The target is the phosphorelay intermediate protein from Dikarya.

Target sequence, possibly a single domain: MTTLESLPEDVIDIEVFGQLLEMDEEDEREFSQSLVWNYFEQAESTFASMDTALAEKNLQELSTLGHFLKGSSAAVGVIKVRDSCEAMQHYGKQFDADADSPIDEETALSKLTQRLSSVKEEYREAEKVLRTFFGA

Starting nanobody, numbered sequentially along the chain: EVQLVESGGGLVQAGGSLRLSCAASGFTLSGNLTTWYRQAPGKEREWVAAILQNDLTRYADSVKGRFTISRDNSKNTVYLQMNSLKPEDTAVYYCNVLILAGLVDDYNYWGQGTQVTVSS

Predicted structure:
Amino acid sequence: MTTLESLPEDVIDIEVFGQLLEMDEEDEREFSQSLVWNYFEQAESTFASMDTALAEKNLQELSTLGHFLKGSSAAVGVIKVRDSCEAMQHYGKQFDADADSPIDEETALSKLTQRLSSVKEEYREAEKVLRTFFGA
Amino acid sequence: EVQLVESGGGLVQAGGSLRLSCAASGFTLSGNLTTWYRQAPGKEREWVAAILQNDLTRYADSVKGRFTISRDNSKNTVYLQMNSLKPEDTAVYYCNVLILAGLVDDYNYWGQGTQVTVSS
């Protein structure tokens, strides 16, 4: 059973994730594992919805989906996905938070396309880390 | 606006019962993690009972067999039934929701608390 301290801190927020583990029974991780598997299911469903929204050029839906997954990722401590989803939330509102400037629809769609690809990679990294942690 | 409102606290004699309520507005409790915490004077806040969206429940060792957490989705309310109360259960009880599903800006919300006092 992998220890909390062995988790990569740039991928998993140890303080947030550790608080979930405190609710587990001694030598058991059923409760925390159920939370994380629920997150996996939601994340994968959200990515599928984002693919559809992007194909339809639906910026408002992409912003909503980004907002949703940002919150879910924050709740379990998945740092990179949280941060990418926040950027996507703003791109869907035609705003680039890093440049502190509005962007047109074509630029927003381009940035969303690129960021959706990278957030899926960030998710797979976190998923692998967490599945290893739970031994699944 | 997101709000969590606890109620049902009060003064009760040892061995008695109380039922706490946590009513949510601005989001739904189903799909999220709801946890009751308590804080006694001079002590750190500690978790007491939790209910997950799939009705999986967990209890701290100090309350197992005496407390029951439940959720009524039609009233968007989580309850804590507290039986066989002891003076050691005296604390302010707080409702906490960890947002796993919802369109809110924060992932973590707290109520203002409700006082439970158990006299010997």

Every structure and binding outcome described here is a computational prediction, not a measurement.

## Candidate 1: positions 58 and 99

Two replacements come together: R to I at position 58, in CDR2, and I to P at position 99, in CDR3. Against the reference, initially the starting nanobody, this candidate loses on predicted affinity. The binder's R58 rests against target E25 and F31 and forms a salt bridge with E30, while I99 only grazes the target. The candidate cannot be placed reliably, so its contacts are unknown, and neither replacement can be blamed alone.

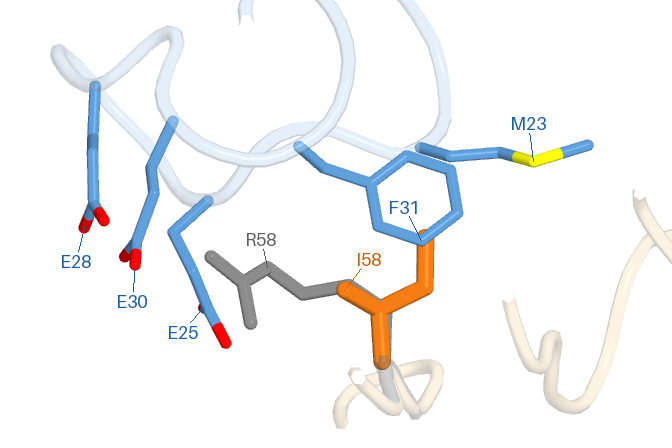
R to I at position 58, overlaid on the reference's pose near target M23, E25, E30 and F31, with the old side chain gray, the new one orange and target residues blue. In every panel, a dashed line is a polar contact in that particular model; only those that persist from model to model count as bonds in the text.

## Candidate 2: position 100

When L to G at position 100 is applied in CDR3, binding is expected to weaken. The backbone of L100 hydrogen bonds to target S72, whereas glycine merely brushes F68 and S72. The binder's L103 also loses its packing against target H67 and F68. Glycine's flexibility may unsettle the loop, which would explain effects beyond the replaced residue.

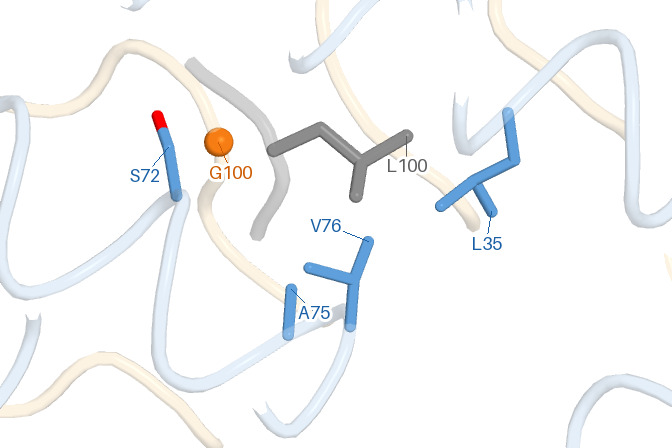
L to G at position 100, beside target L35, S72, A75 and V76.

## Candidate 3: position 52

Should the binder carry L to F at position 52, in CDR2, its predicted affinity rises. Leucine lies against target F31, S34 and L35. Phenylalanine keeps F31 and L35 and trades S34 for N38, one helical turn along. A broad ring plausibly covers this partly hydrophobic face better. This candidate becomes the reference.

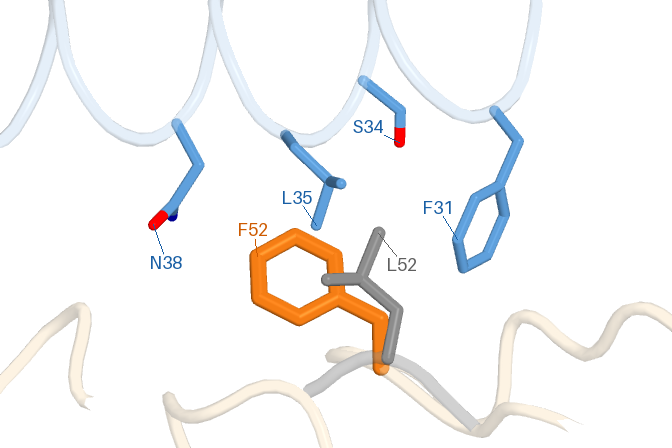
L to F at position 52, with target F31, S34, L35 and N38.

## Candidate 4: position 58

R to V at position 58 yields a binder modelled to grip the target far less firmly than the reference does. Arginine offers both a charge for target E30 and a long stem to lay against F31. Short, uncharged valine is poorly equipped for either job, though this remains an inference because no trustworthy pose emerges.

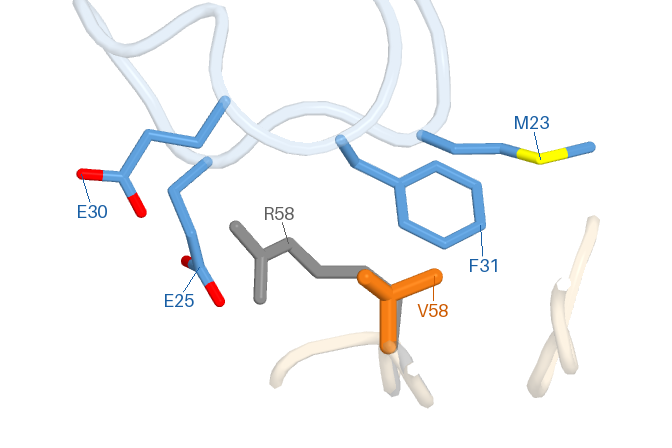
R to V at position 58, overlaid on the reference's pose near target M23, E25, E30 and F31.

## Candidate 5: position 50

The candidate with A to G at position 50, in CDR2, is predicted to be a much weaker binder than the reference. Alanine's methyl group touches target F31, but glycine makes no lasting contact. Three other links disappear: binder W47 to the backbone of target E22, R58 to E30, and the L100 backbone to Q42. Such scattered losses suggest that this small side chain helps seat the whole binder.

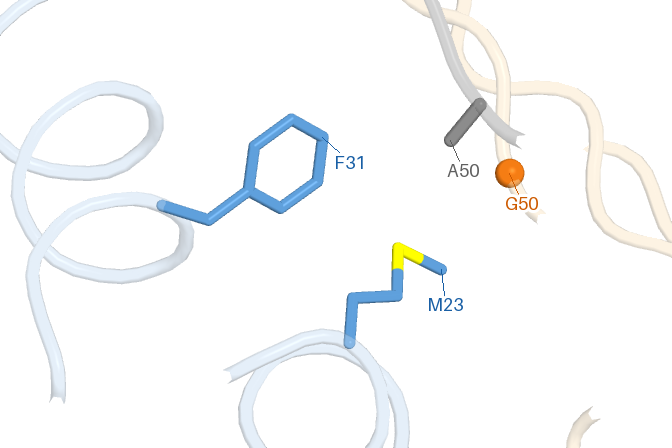
A to G at position 50, near target M23 and F31.

## Candidate 6: position 98

Against the reference, L to R at position 98, in CDR3, wins on predicted affinity. Leucine touches only target A75. Arginine packs against both L20 and A75, and hydrogen bonds to Q19 and the A75 backbone. Its stem seems to preserve the nonpolar contact while its tip reaches partners that leucine cannot use. The binder's D105 also gains a hydrogen bond to target H67, and Y107 settles against V16. The reference now carries F52 and R98.

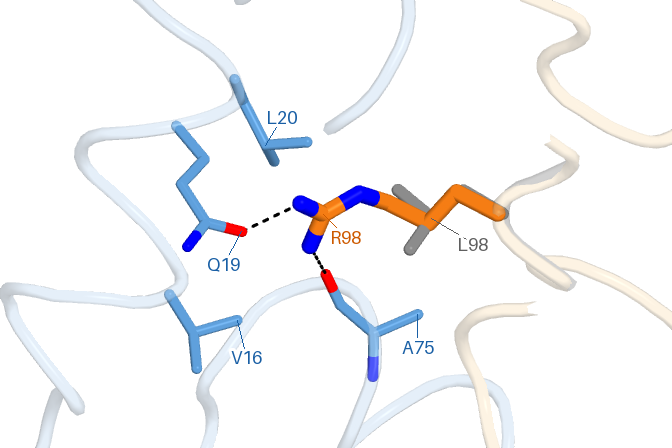
L to R at position 98, among target V16, Q19, L20 and A75.

## Candidate 7: position 99

With I to Y at position 99, the modelled hold on the target weakens sharply. Both side chains only skim target G71, S72 and A75, so the ring adds nothing directly. Elsewhere, binder R58 picks up target E25 and Y107 loses V16. These modest shifts do not account for so large a drop.

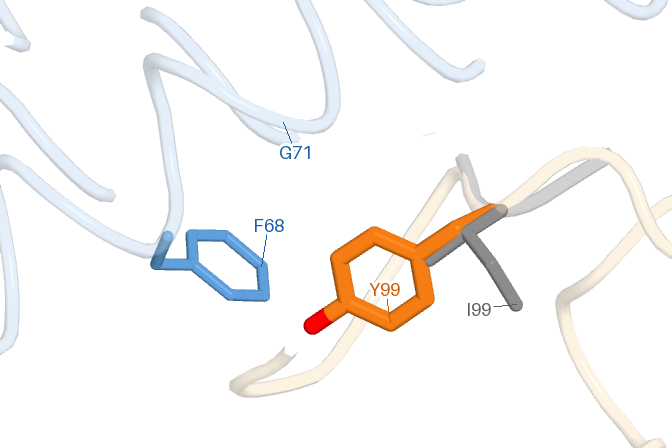
I to Y at position 99, near target F68 and G71.

## Candidate 8: position 99

If the binder carries I to R at position 99, its affinity is expected to fall. Arginine grazes target G71 and A75, losing the faint touch on S72 and finding no partner for its charge. Again the contacts explain little. Isoleucine may support the shape of CDR3 in a way that neither tyrosine nor arginine reproduces.

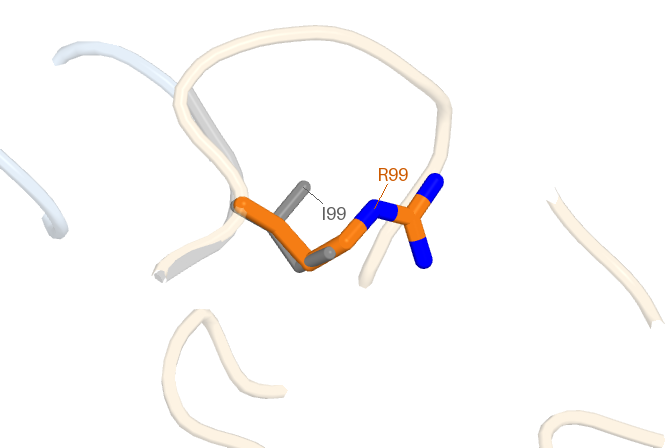
I to R at position 99, with no target residue near enough to draw.

## Candidate 9: position 33

L to F at position 33, in CDR1, gives a binder with a far looser predicted grip than the reference. Leucine sits against target F31 and L35, and phenylalanine adds L20 and M23. Touching more residues does not guarantee a better fit: the ring may crowd a space that leucine already fills, although the contacts alone do not show this.

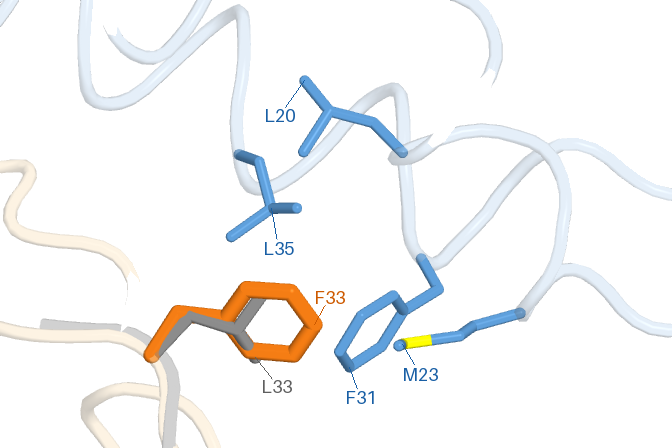
L to F at position 33, among target L20, M23, F31 and L35.

## Candidate 10: position 56

Versus the reference, the candidate with L to W at position 56, in CDR2, is probably the weaker binder. Leucine meets target F31, while tryptophan spreads across E30, F31 and S34. The added neighbors are polar and may offer little to a bulky, rigid ring.

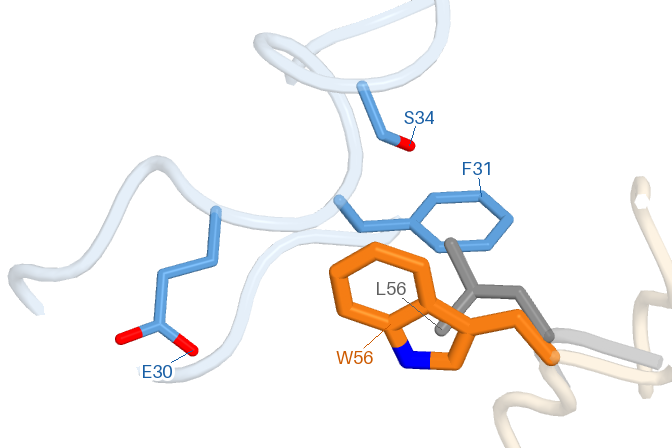
W in place of L at position 56, beside target E30, F31 and S34.

## Candidate 11: position 105

D to L at position 105, in CDR3, loses to the reference on computed affinity. Aspartate hydrogen bonds to target H67. Leucine's side chain cannot do so and finds no consistent contact in exchange, so the missing bond is the likely cost.

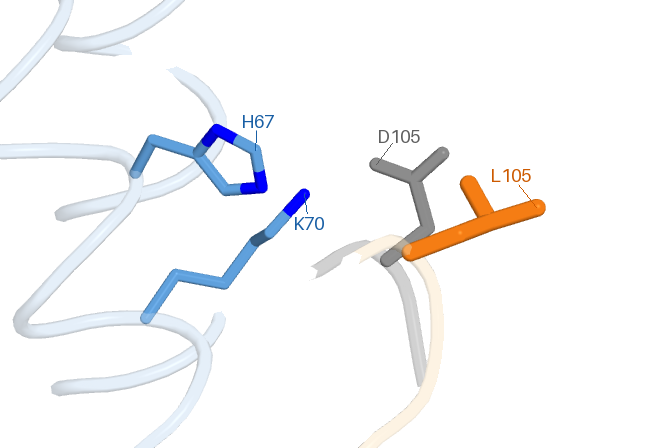
D to L at position 105, near target H67 and K70.

## Candidate 12: position 58

When R to V at position 58 is applied again, now alongside R98, binding is predicted to weaken greatly. Arginine in the reference still engages target E30 and F31, and the valine candidate again has no dependable pose. The gain in CDR3 apparently cannot cover for this loss in CDR2.

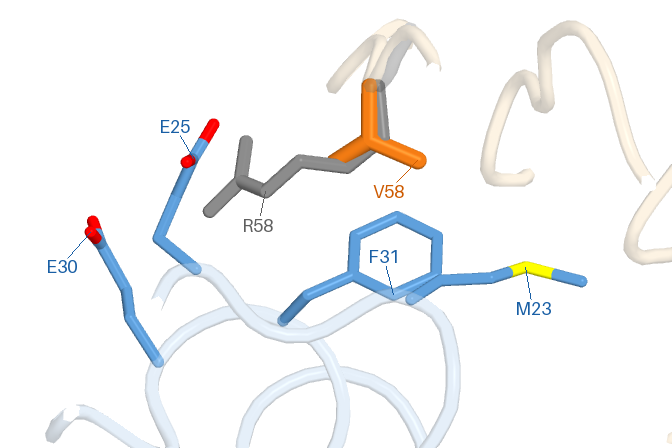
R to V at position 58, laid onto the reference's pose beside target M23, E25, E30 and F31.

## Candidate 13: positions 56 and 100

Should the binder carry both L to M at position 56 and L to F at position 100, its computed affinity rises. M56 keeps target F31 and adds S34, perhaps fitting more easily than tryptophan because it is slim and flexible. F100 retains the backbone hydrogen bonds to target Q42 and S72, and its ring gains L35, A75 and V76, a hydrophobic patch spanning two helices. Neither replacement is tested alone, so the credit belongs to the pair. Both join F52 and R98 in the reference.

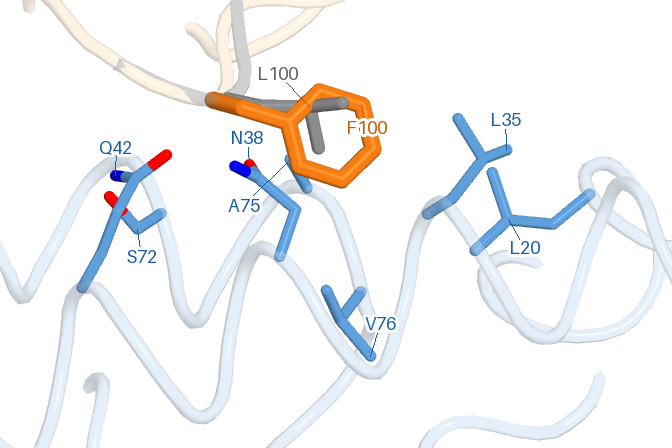
L to F at position 100, with target L35, Q42, S72, A75 and V76.

## Candidate 14: position 52

F to N at position 52 yields a binder expected to grip about as firmly as the reference. Asparagine keeps target F31 and L35 but lets go of N38. Around it, binder A50 gains F31, N54 hydrogen bonds to S34, and D61 is no longer close to the like-charged E25. Meanwhile, binder Q53 trades its hydrogen bond to N38 for packing, and M56 loses S34. Gains and losses seem to cancel, so the ring is not essential here. The reference keeps F52.

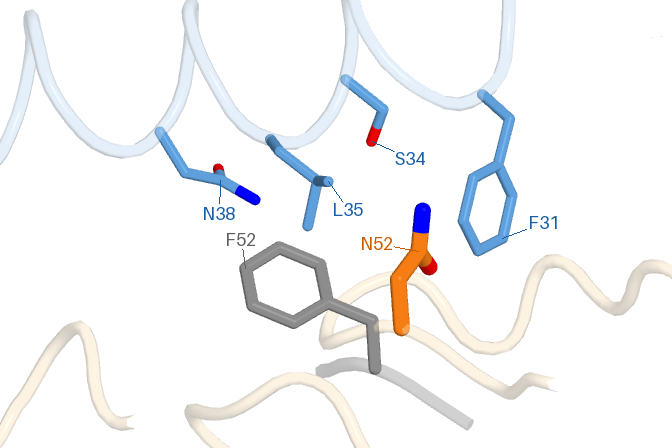
F to N at position 52, with target F31, S34, L35 and N38.

## Candidate 15: positions 53 and 58

With Q to Y at position 53 and R to L at position 58, both in CDR2, the candidate is probably a far weaker binder than the reference. Y53 preserves the hydrogen bond to target N38 and also packs against it. L58 keeps F31 and adds M23. However, binder A50 loses M23, and the F100 backbone loses its bond to Q42.

The blame cannot be divided, but every candidate lacking R58 fares worse. Since R58 has no salt bridge to E30 in this reference, that bond is unlikely to be the whole explanation. A positive charge may simply suit the acidic surroundings.

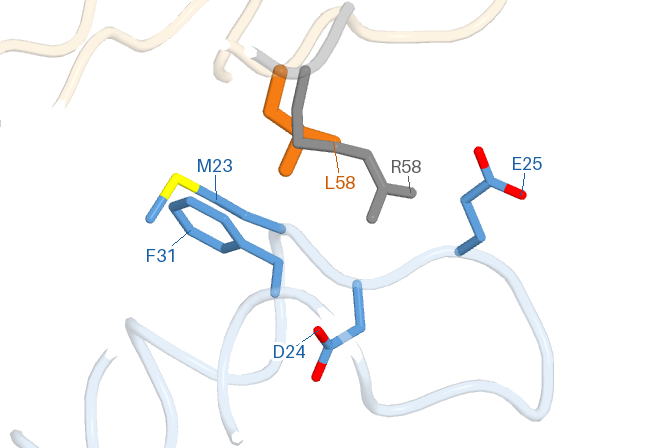
R to L at position 58, near target M23, D24, E25 and F31.

## What the target asks of a binder

The best design overall is candidate 13, carrying F52, M56, R98 and F100. It is predicted to bind far better than the starting nanobody, with a confidently modelled interface.

Final sequence: EVQLVESGGGLVQAGGSLRLSCAASGFTLSGNLTTWYRQAPGKEREWVAAIFQNDMTRYADSVKGRFTISRDNSKNTVYLQMNSLKPEDTAVYYCNVRIFAGLVDDYNYWGQGTQVTVSS

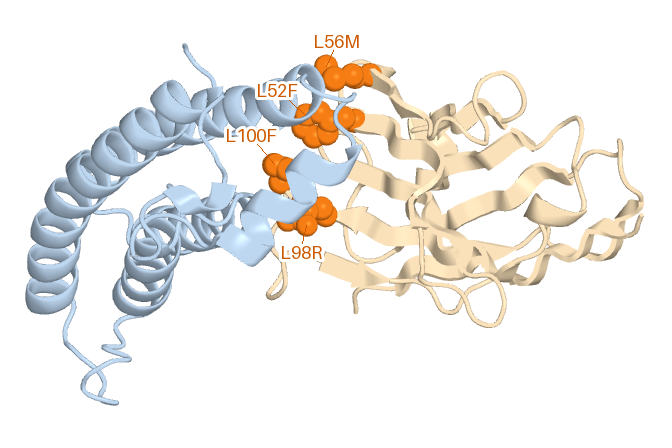
The final complex, with the target pale blue, the binder pale orange and side chains that differ from the start shown as orange spheres.

The predictions favor closely fitted packing around target M23, F31 and L35. The binder supplies it through leucine at 33, a small alanine at 50 and the arginine stem at 58, supported by T35 and W47. Position 52 accepts phenylalanine or, in the final setting, asparagine, while methionine at 56 is favored together with phenylalanine at 100.

In CDR3, they favor arginine at 98 to reach target Q19 and A75, a ring at 100 against L35, A75 and V76 with backbone bonds to Q42 and S72, and aspartate at 105 for H67. Binder L103 and Y107 extend the packing to target F68 and A74, respectively.

The predictions argue against glycine at 50 or 100, large rings at 33 or 56, and aliphatic substitutes for R58 or D105. Isoleucine at 99 is also worth keeping, even though it makes so little contact with the target.